# Nanobody variants against a DUF370 domain-containing protein

The target is a DUF370 domain-containing protein from Eubacteriales, or possibly one domain of it.

Target sequence: MYLHLGQDTILRTRDIVGIFDLDTATLSRHTRDFLSRAEKDGRVVNVTDELPKSFIVTAADPPMIYISQISAATLKKRSGMFGRR

Starting nanobody: QVQLQESGGGLVQAGGSLRLSCAASGRTSSISMMGWYRQAPGKEREFVATIRWSGNTEYADSVKGRFTISRDNAKNTVYLQMNSLKPEDTAVYYCAAVEFSLSKYGSTNESAFDYWGQGTQVTVSS

Here is the predicted structure of the unmutated complex.
């Protein structure tokens, strides 16, 4: 099963560790530090030039991070991950 | 580029109120956060408040409950409503803004902000 992130970017749902709301997740300093390290390491894929709403963490080692304009709630619903973290 | 212009500073007695404004002009559509910082004489510049493009806000502990950051519907002007002012609030207040960056989004560190206004003086007399 696949999840569309926008801009012709798709992921297999089994490769997804989590889908997070950008605004609420980045209230945590630990989350901001995690994202900053991923960005510095070149592990961030920005699928949009619009202001983003969500980020998606994959099961890669180290993790790849995708940034989407689609809300975390919508992506979770489409992926069947509602009720998970 | 983005230009920021503060206004609304002045002299007020302790317990009084002021409202600061910061108008953004230029290429503002990519601005993801705006905020207020202040610098008192002989002190380092410090965080006061930020507002994200989504509307989420953060405040320094020293101003919580007294100051409110807000934005107009056009999203080009940010306000700082300052109530119950104290002499310790005396400072130059700077408006700041930044375009979206994953490493910067949500940060209250002044180094995250690329655009700065010239500042407006707020003086609170006892």
């Amino acid at each position: 099963m696949y999840l569309h992130l926008g801009q012709d970017t798709i992921l297999r749902t089994r490769d997804i560790v989590g889908i997070f709301d950008l605004d609420t997740a980045t209230l945590s300093r630990h989350t901001r530090d995690f994202l900053s390290r991923a960005e510095k390491d070149g592990r961030v894929v920005n699928v949009t030039d619009e202001l983003p709403k969500s980020f998606i963490v994959t099961a890669a080692d180290p993790p790849m991070i995708y940034i989407s304009q689609i809300s975390a709630a919508t992506l979770k619903k489409r992926s069947g991950m509602f009720g998970r973290r | 580029q983005v230009q920021l212009q503060e206004s609304g500073g002045g002299l007020v007695q302790a317990g009084g109120s002021l409202r600061l404004s910061c108008a953004a002009s230029g290429r503002t559509s990519s601005i993801s956060m705006m905020g207020w910082y202040r610098q008192a004489p002989g002190k380092e510049r410090e965080f006061v408040a930020t507002i994200r493009w989504s509307g989420n806000t953060e405040y320094a502990d020293s101003v919580k409950g007294r100051f409110t950051i807000s934005r107009d519907n056009a999203k080009n002007t940010v306000y700082l409503q300052m109530n119950s002012l104290k002499p310790e609030d005396t400072a130059v207040y700077y408006c700041a803004a930044v375009e979206f960056s994953l490493s910067k989004y949500g940060s209250t560190n002044e180094s995250a902000f690329d655009y700065w206004g010239q500042g407006t003086q707020v003086t609170v007399s006892s």

Numbering runs sequentially along each chain, not by an antibody scheme. The target site spans helices (Leu22, Asp23, Thr26, Leu27, Arg32, Leu35, Ser36, Glu39), strands (Asp21, Val44, Lys53, Ile67) and a loop (Asp49 to Pro52). Every structure and outcome here is computed, not measured. Each variant is built on the baseline, the best design so far.

## 1. Ser32→Trp and Phe100→Leu

Together, Ser32→Trp in the nanobody's CDR1 and Phe100→Leu in CDR3 are predicted to weaken binding greatly. Originally, Ser32 grazes target Leu51, while Phe100 rests against target Leu22 and Pro52. The variant cannot be placed reliably, and neither substitution can be singled out. The starting design remains the baseline.

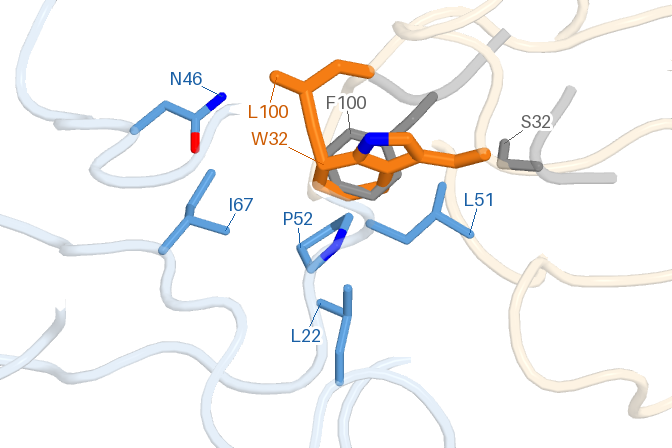
Ser32→Trp and Phe100→Leu near target Leu22, Leu51 and Pro52, with old side chains gray, new ones orange and target residues blue. Throughout, dashed lines are the polar contacts of just the one model drawn; only those that persist from model to model count as bonds in the text.

## 2. Ser30→Arg

Ser30→Arg in CDR1 is predicted to boost binding. Serine only brushes target Leu51, whereas the longer arginine hydrogen-bonds to the backbone of target Asp49, plausibly anchoring CDR1 to this acidic loop. Elsewhere, binder Asn56 meets target Asp23, and binder Ser101 and the Leu102 backbone gain hydrogen bonds to target Glu39. Arg30 is carried forward.

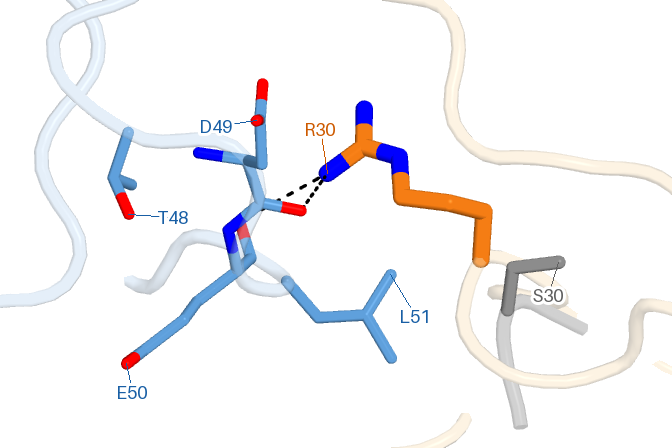
Ser30→Arg beside target Asp49, Glu50 and Leu51.

## 3. Tyr105→Leu

In CDR3, Tyr105→Leu is predicted to be severely damaging. Tyrosine lies against target Leu22 and Asp23 and hydrogen-bonds to the latter. With leucine, no dependable binding geometry emerges, perhaps because it supplies neither ring nor hydroxyl. Tyr105 stays.

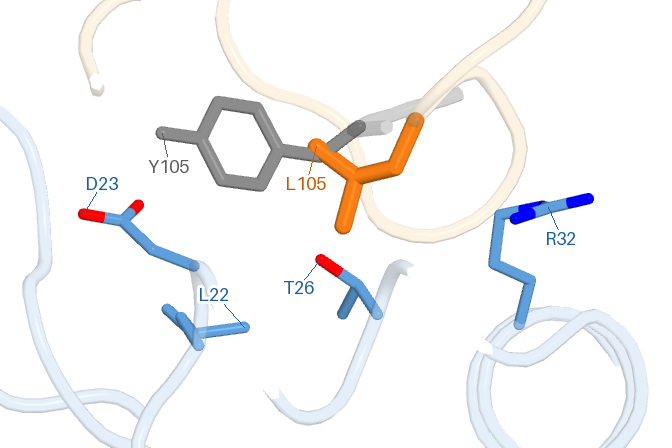
Tyr105→Leu with target Leu22, Asp23 and Thr26.

## 4. Arg52→Glu

With Arg52→Glu in CDR2, the nanobody is predicted to bind far more weakly. Arginine forms a salt bridge with target Asp23 and hydrogen-bonds to its backbone and to target Thr26. The variant's placement is uncertain, but glutamate would probably repel the aspartate. The baseline is unchanged.

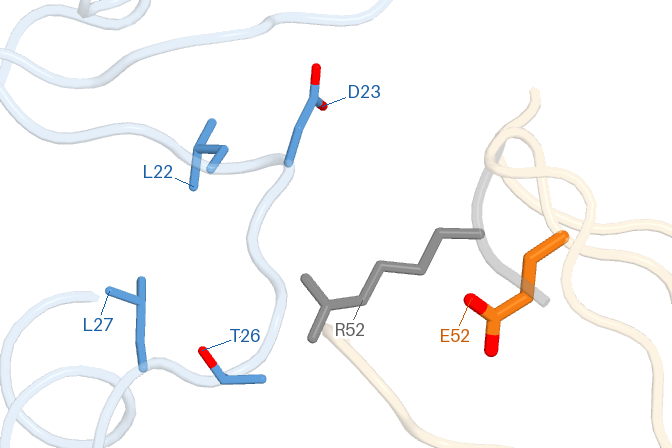
Arg52→Glu near target Asp23 and Thr26.

## 5. Ser54→Arg

Ser54→Arg in CDR2 is predicted to strengthen binding. Serine's hydrogen bond to target Asp23 gives way to salt bridges with target Asp21 and Asp23, plus packing against target Asp23 and Lys53. Matching this acidic patch seems to outweigh the lost hydrogen bond between binder Ser101 and target Glu39. Arg54 joins the baseline.

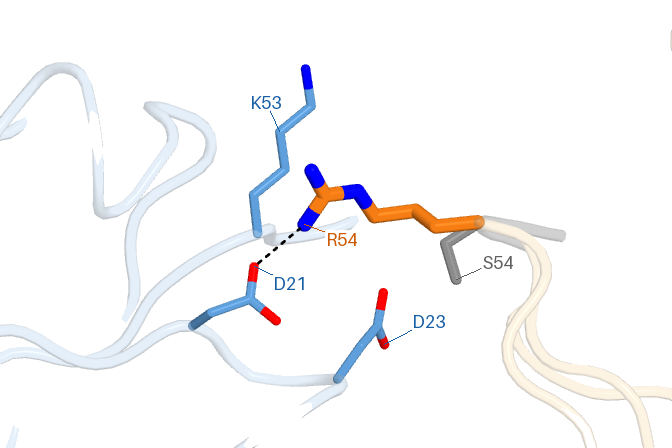
Ser54→Arg among target Asp21, Asp23 and Lys53.

## 6. Arg30→Glu and Tyr105→Ile

Combining Arg30→Glu with Tyr105→Ile is predicted to diminish binding sharply. Glu30 loses arginine's hold on target Asp49, and Ile105 leaves target Leu22 and Asp23 for Thr26 and Arg32. Binder Arg52 also ends up near the like-charged target Arg32. Both substitutions remove hydrogen bonds, so either could be responsible; neither is kept.

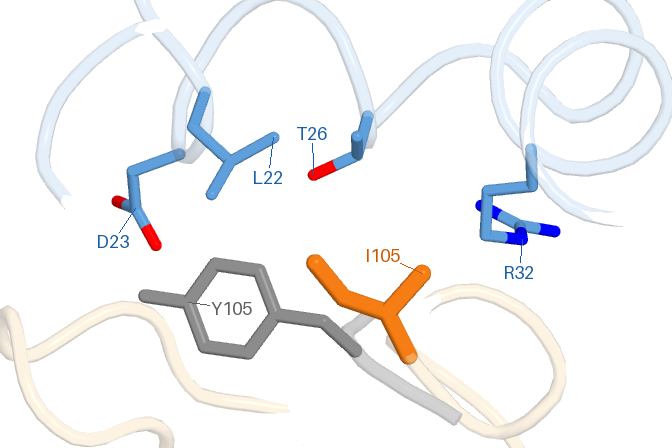
Tyr105→Ile with target Leu22, Asp23, Thr26 and Arg32.

## 7. Ser29→Trp

Ser29→Trp in CDR1 is predicted to be tolerated, leaving binding about the same. Either side chain merely skims target Leu51, so the large ring apparently finds no useful surface to cover. The baseline keeps serine.

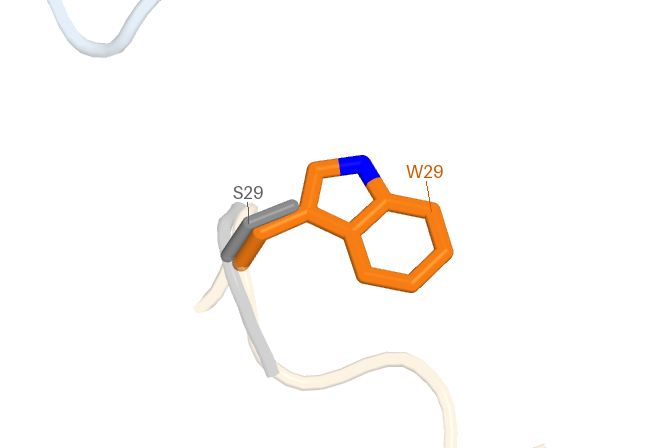
Ser29→Trp, with no target residue close enough to draw.

## 8. Trp53→Leu

Trp53→Leu in CDR2 is predicted to weaken binding substantially. Tryptophan spans target Leu51 and Lys53, but leucine reaches only Leu51, and neighbouring binder Arg52 loses its salt bridge to target Asp23. The broad ring may both cover the surface and steady CDR2. Trp53 is retained.

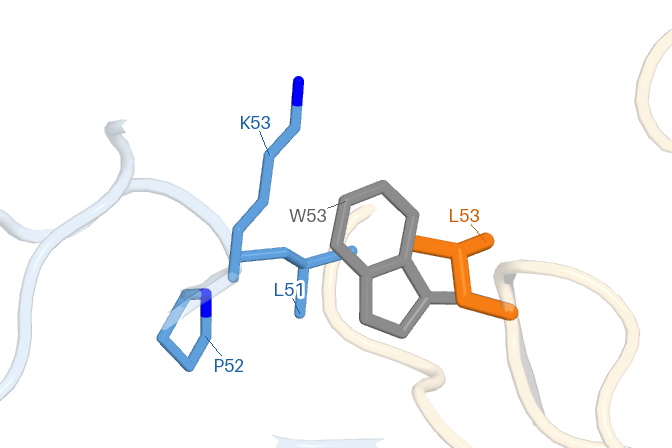
Trp53→Leu beside target Leu51, Pro52 and Lys53.

## 9. Phe100→Leu

On its own, Phe100→Leu is predicted to be highly damaging. Leucine still touches target Pro52 but loses target Leu22, and the salt bridge from binder Arg52 to target Asp23 disappears. Leucine seems too small to span this nonpolar patch, which could suffice to explain variant 1. Phe100 stays.

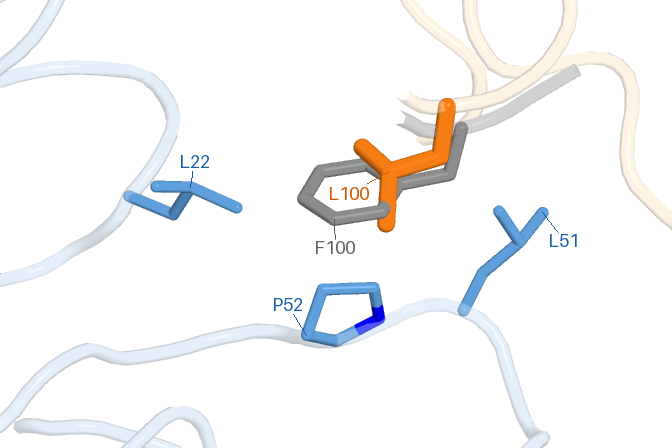
Phe100→Leu near target Leu22 and Pro52.

## 10. Phe100→Met

The Phe100→Met variant is predicted to bind more weakly, though the loss is milder than with leucine. Methionine keeps target Pro52 and trades target Leu22 for Leu51. Its flexible chain may replace some of the ring's packing, but the baseline stands.

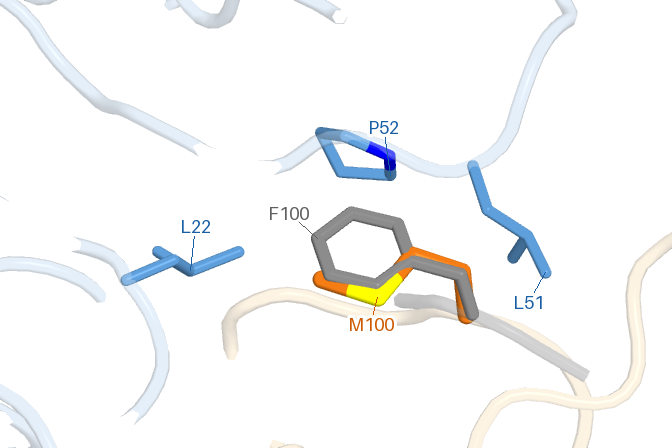
Phe100→Met with target Leu22, Leu51 and Pro52.

## 11. Arg54→Phe

Arg54→Phe is predicted to diminish binding greatly. The ring lies against target Asp23, Pro52 and Lys53 but cannot form arginine's salt bridges. Among other shifts, binder Trp53 and Tyr105 lose packing against target Lys53 and Asp23, respectively, and binder Arg52 approaches target Arg32. Bulk appears a poor substitute for charge here, and Arg54 remains.

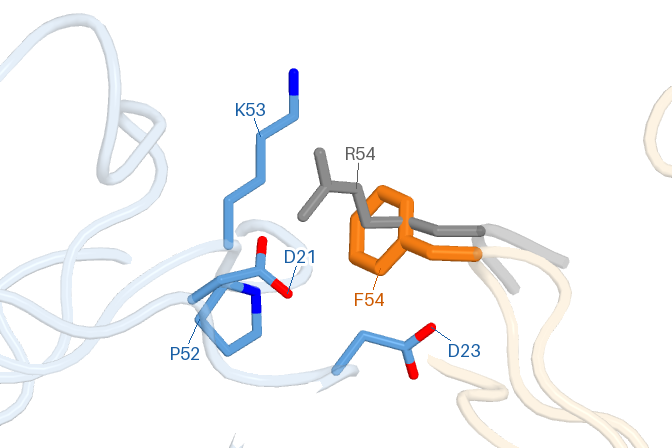
Arg54→Phe among target Asp21, Asp23, Pro52 and Lys53.

## 12. Phe100→Trp and Leu102→Met

The CDR3 pair Phe100→Trp and Leu102→Met is predicted to weaken binding. Position 100 still meets target Leu22 and Pro52, and position 102 still meets target Leu35, Glu39, Val44 and Ile67. These unchanged partners do not explain the decline. The pair is dropped.

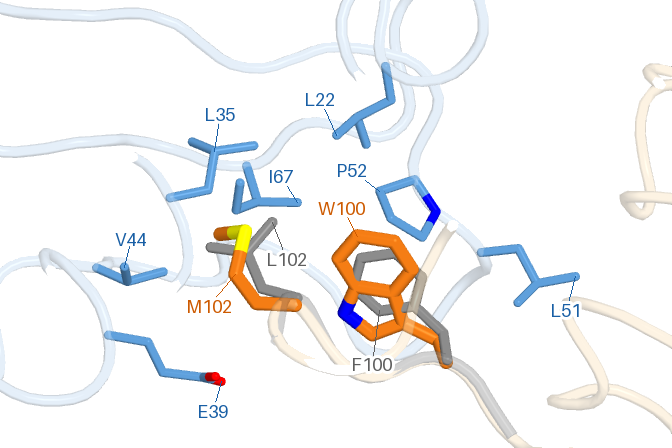
Phe100→Trp and Leu102→Met with target Leu22, Leu35, Val44, Pro52 and Ile67.

## 13. Ile31→Val and Ser32→Phe

In CDR1, Ile31→Val with Ser32→Phe is predicted to be very damaging. Both positions have only marginal contact with target Leu51, before and after. Binder Arg54 gains a hydrogen bond to the target Lys53 backbone, and binder Tyr105 reaches target Thr26. The contacts leave the loss unexplained, and neither substitution is adopted.

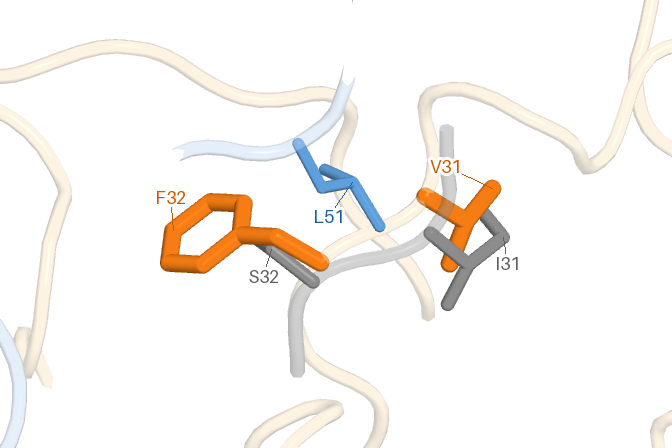
Ile31→Val and Ser32→Phe near target Leu51.

## 14. Leu102→Trp

Carrying Leu102→Trp, the nanobody is predicted to bind much more weakly. Tryptophan keeps leucine's partners and adds target Leu22, but adjacent binder Ser103 loses its side-chain and backbone hydrogen bonds to target Glu39. An oversized residue in this pocket probably displaces its neighbour. The baseline holds.

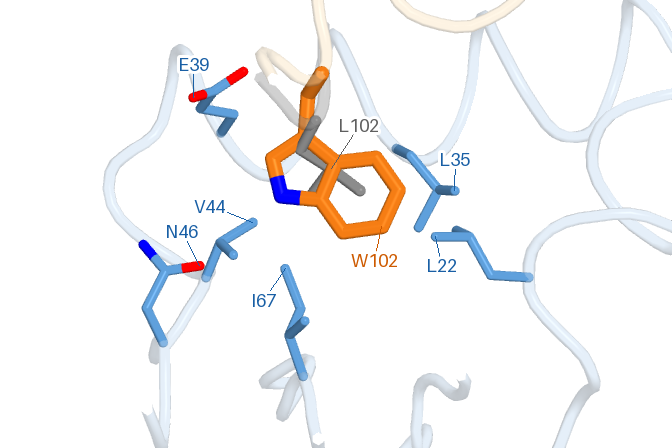
Leu102→Trp among target Leu22, Leu35, Glu39, Val44 and Ile67.

## 15. Glu58→Asn and Tyr105→Leu

Glu58→Asn in CDR2, paired with Tyr105→Leu, is predicted to weaken binding severely. In the baseline, Glu58 hardly reaches target Leu27, whereas Tyr105 engages target Leu22 and Asp23. The variant has no reliable placement, just as with Tyr105→Leu alone, making that substitution the likelier cause. Both are discarded.

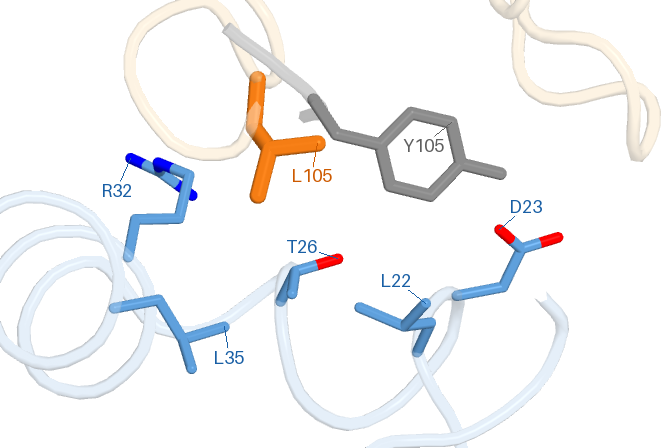
Tyr105→Leu near target Leu22, Asp23 and Leu35.

## 16. Met33→Thr and Leu102→Ile

Met33→Thr in CDR1 and Leu102→Ile are together predicted to be advantageous. Neither residue at position 33 makes lasting contact with the target, and Ile102 retains target Leu35, Glu39, Val44 and Ile67. Isoleucine's branching might fit better, or threonine might act within the nanobody, but the contacts cannot say. Both enter the baseline.

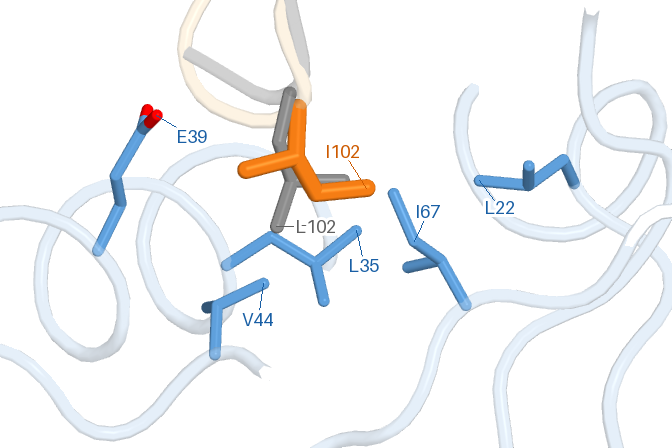
Leu102→Ile among target Leu35, Glu39, Val44 and Ile67.

## 17. Arg54→Lys and Ser101→Thr

Arg54→Lys, with Ser101→Thr in CDR3, is predicted to diminish binding. Lysine preserves the current salt bridge to target Asp21 but loses packing against target Asp23 and Lys53. Position 101 only grazes target Glu39 either way. Arginine's flat guanidinium group may offer more than charge, although the substitutions are not separated. Neither is kept.

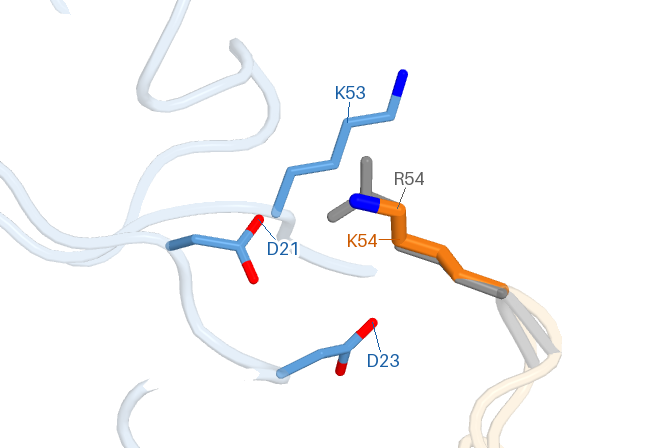
Arg54→Lys beside target Asp21, Asp23 and Lys53.

## 18. Arg52→Tyr and Arg54→Lys

The variant with Arg52→Tyr and Arg54→Lys is predicted to bind far more weakly. The arginines had engaged target Asp21, Asp23, Thr26 and Lys53; without them, no trustworthy complex emerges. Removing the positive charge at position 52 plausibly contributes, consistent with variant 4, though lysine may add to the loss. Both arginines stay.

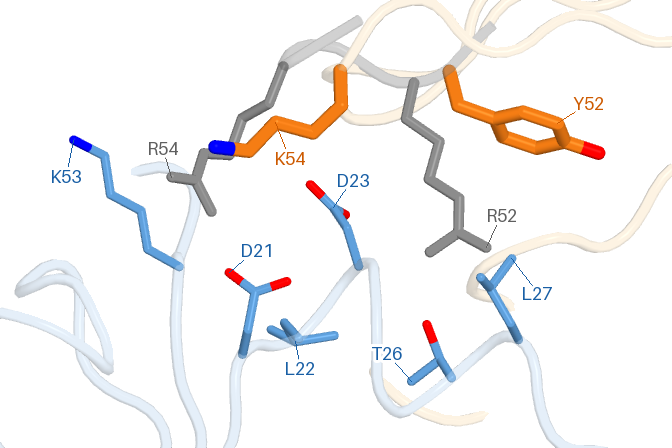
Arg52→Tyr and Arg54→Lys with target Asp21, Asp23, Thr26 and Lys53.

## 19. Glu58→Asn

Alone, Glu58→Asn is predicted to be roughly neutral. Its faint contact with target Leu27 disappears, and binder Arg54 stops packing against target Asp23, without evident cost. This supports Tyr105→Leu as the cause in variant 15. The baseline keeps Glu58.

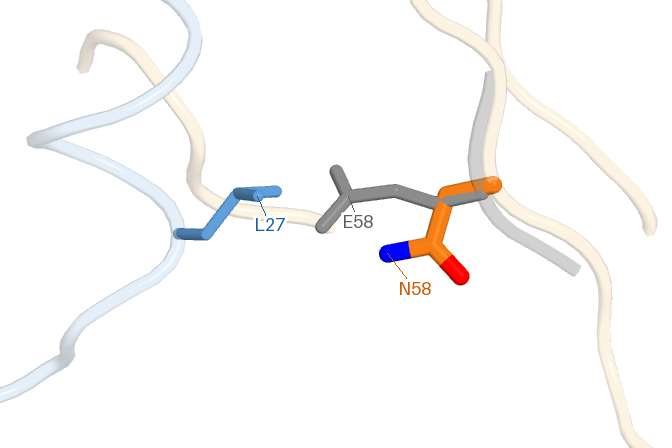
Glu58→Asn near target Leu27.

## The final design

The best design is variant 16, carrying Ser30→Arg, Met33→Thr, Ser54→Arg and Leu102→Ile. It is predicted to bind much more tightly than the start, with a confidently modelled interface.

Final sequence: QVQLQESGGGLVQAGGSLRLSCAASGRTSRISTMGWYRQAPGKEREFVATIRWRGNTEYADSVKGRFTISRDNAKNTVYLQMNSLKPEDTAVYYCAAVEFSISKYGSTNESAFDYWGQGTQVTVSS

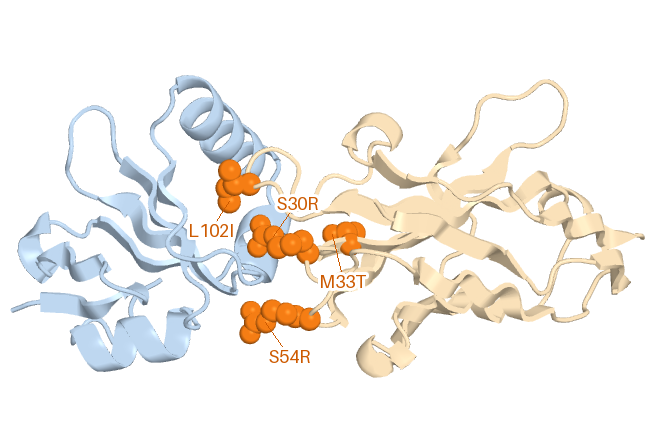
The final complex, with the target pale blue, the binder pale orange and side chains that differ from the start as orange spheres.

## What this target wants

The predictions favor arginines facing the target's acidic regions: binder Arg52 at target Asp23 and Thr26, binder Arg54 at target Asp21, and binder Arg30 at the backbone of target Asp49 and Glu50.

They also favor aromatic rings: Trp53 across target Leu51 and Lys53, Phe100 across target Leu22 and Pro52, and Tyr105 against target Leu22, hydrogen-bonded to target Asp23. Binder position 102 suits a medium, branched hydrophobic residue that fits against target Leu35, Val44 and Ile67 while letting binder Ser103 bond to target Glu39.

Peripheral binder positions 29 and 58 tolerate the substitutions tried, though the paired change at 31 and 32 shows that sparse contact does not guarantee freedom. The predictions argue against removing positive charge at 52 or 54, replacing the interface aromatics with aliphatic side chains, and crowding position 102 with tryptophan.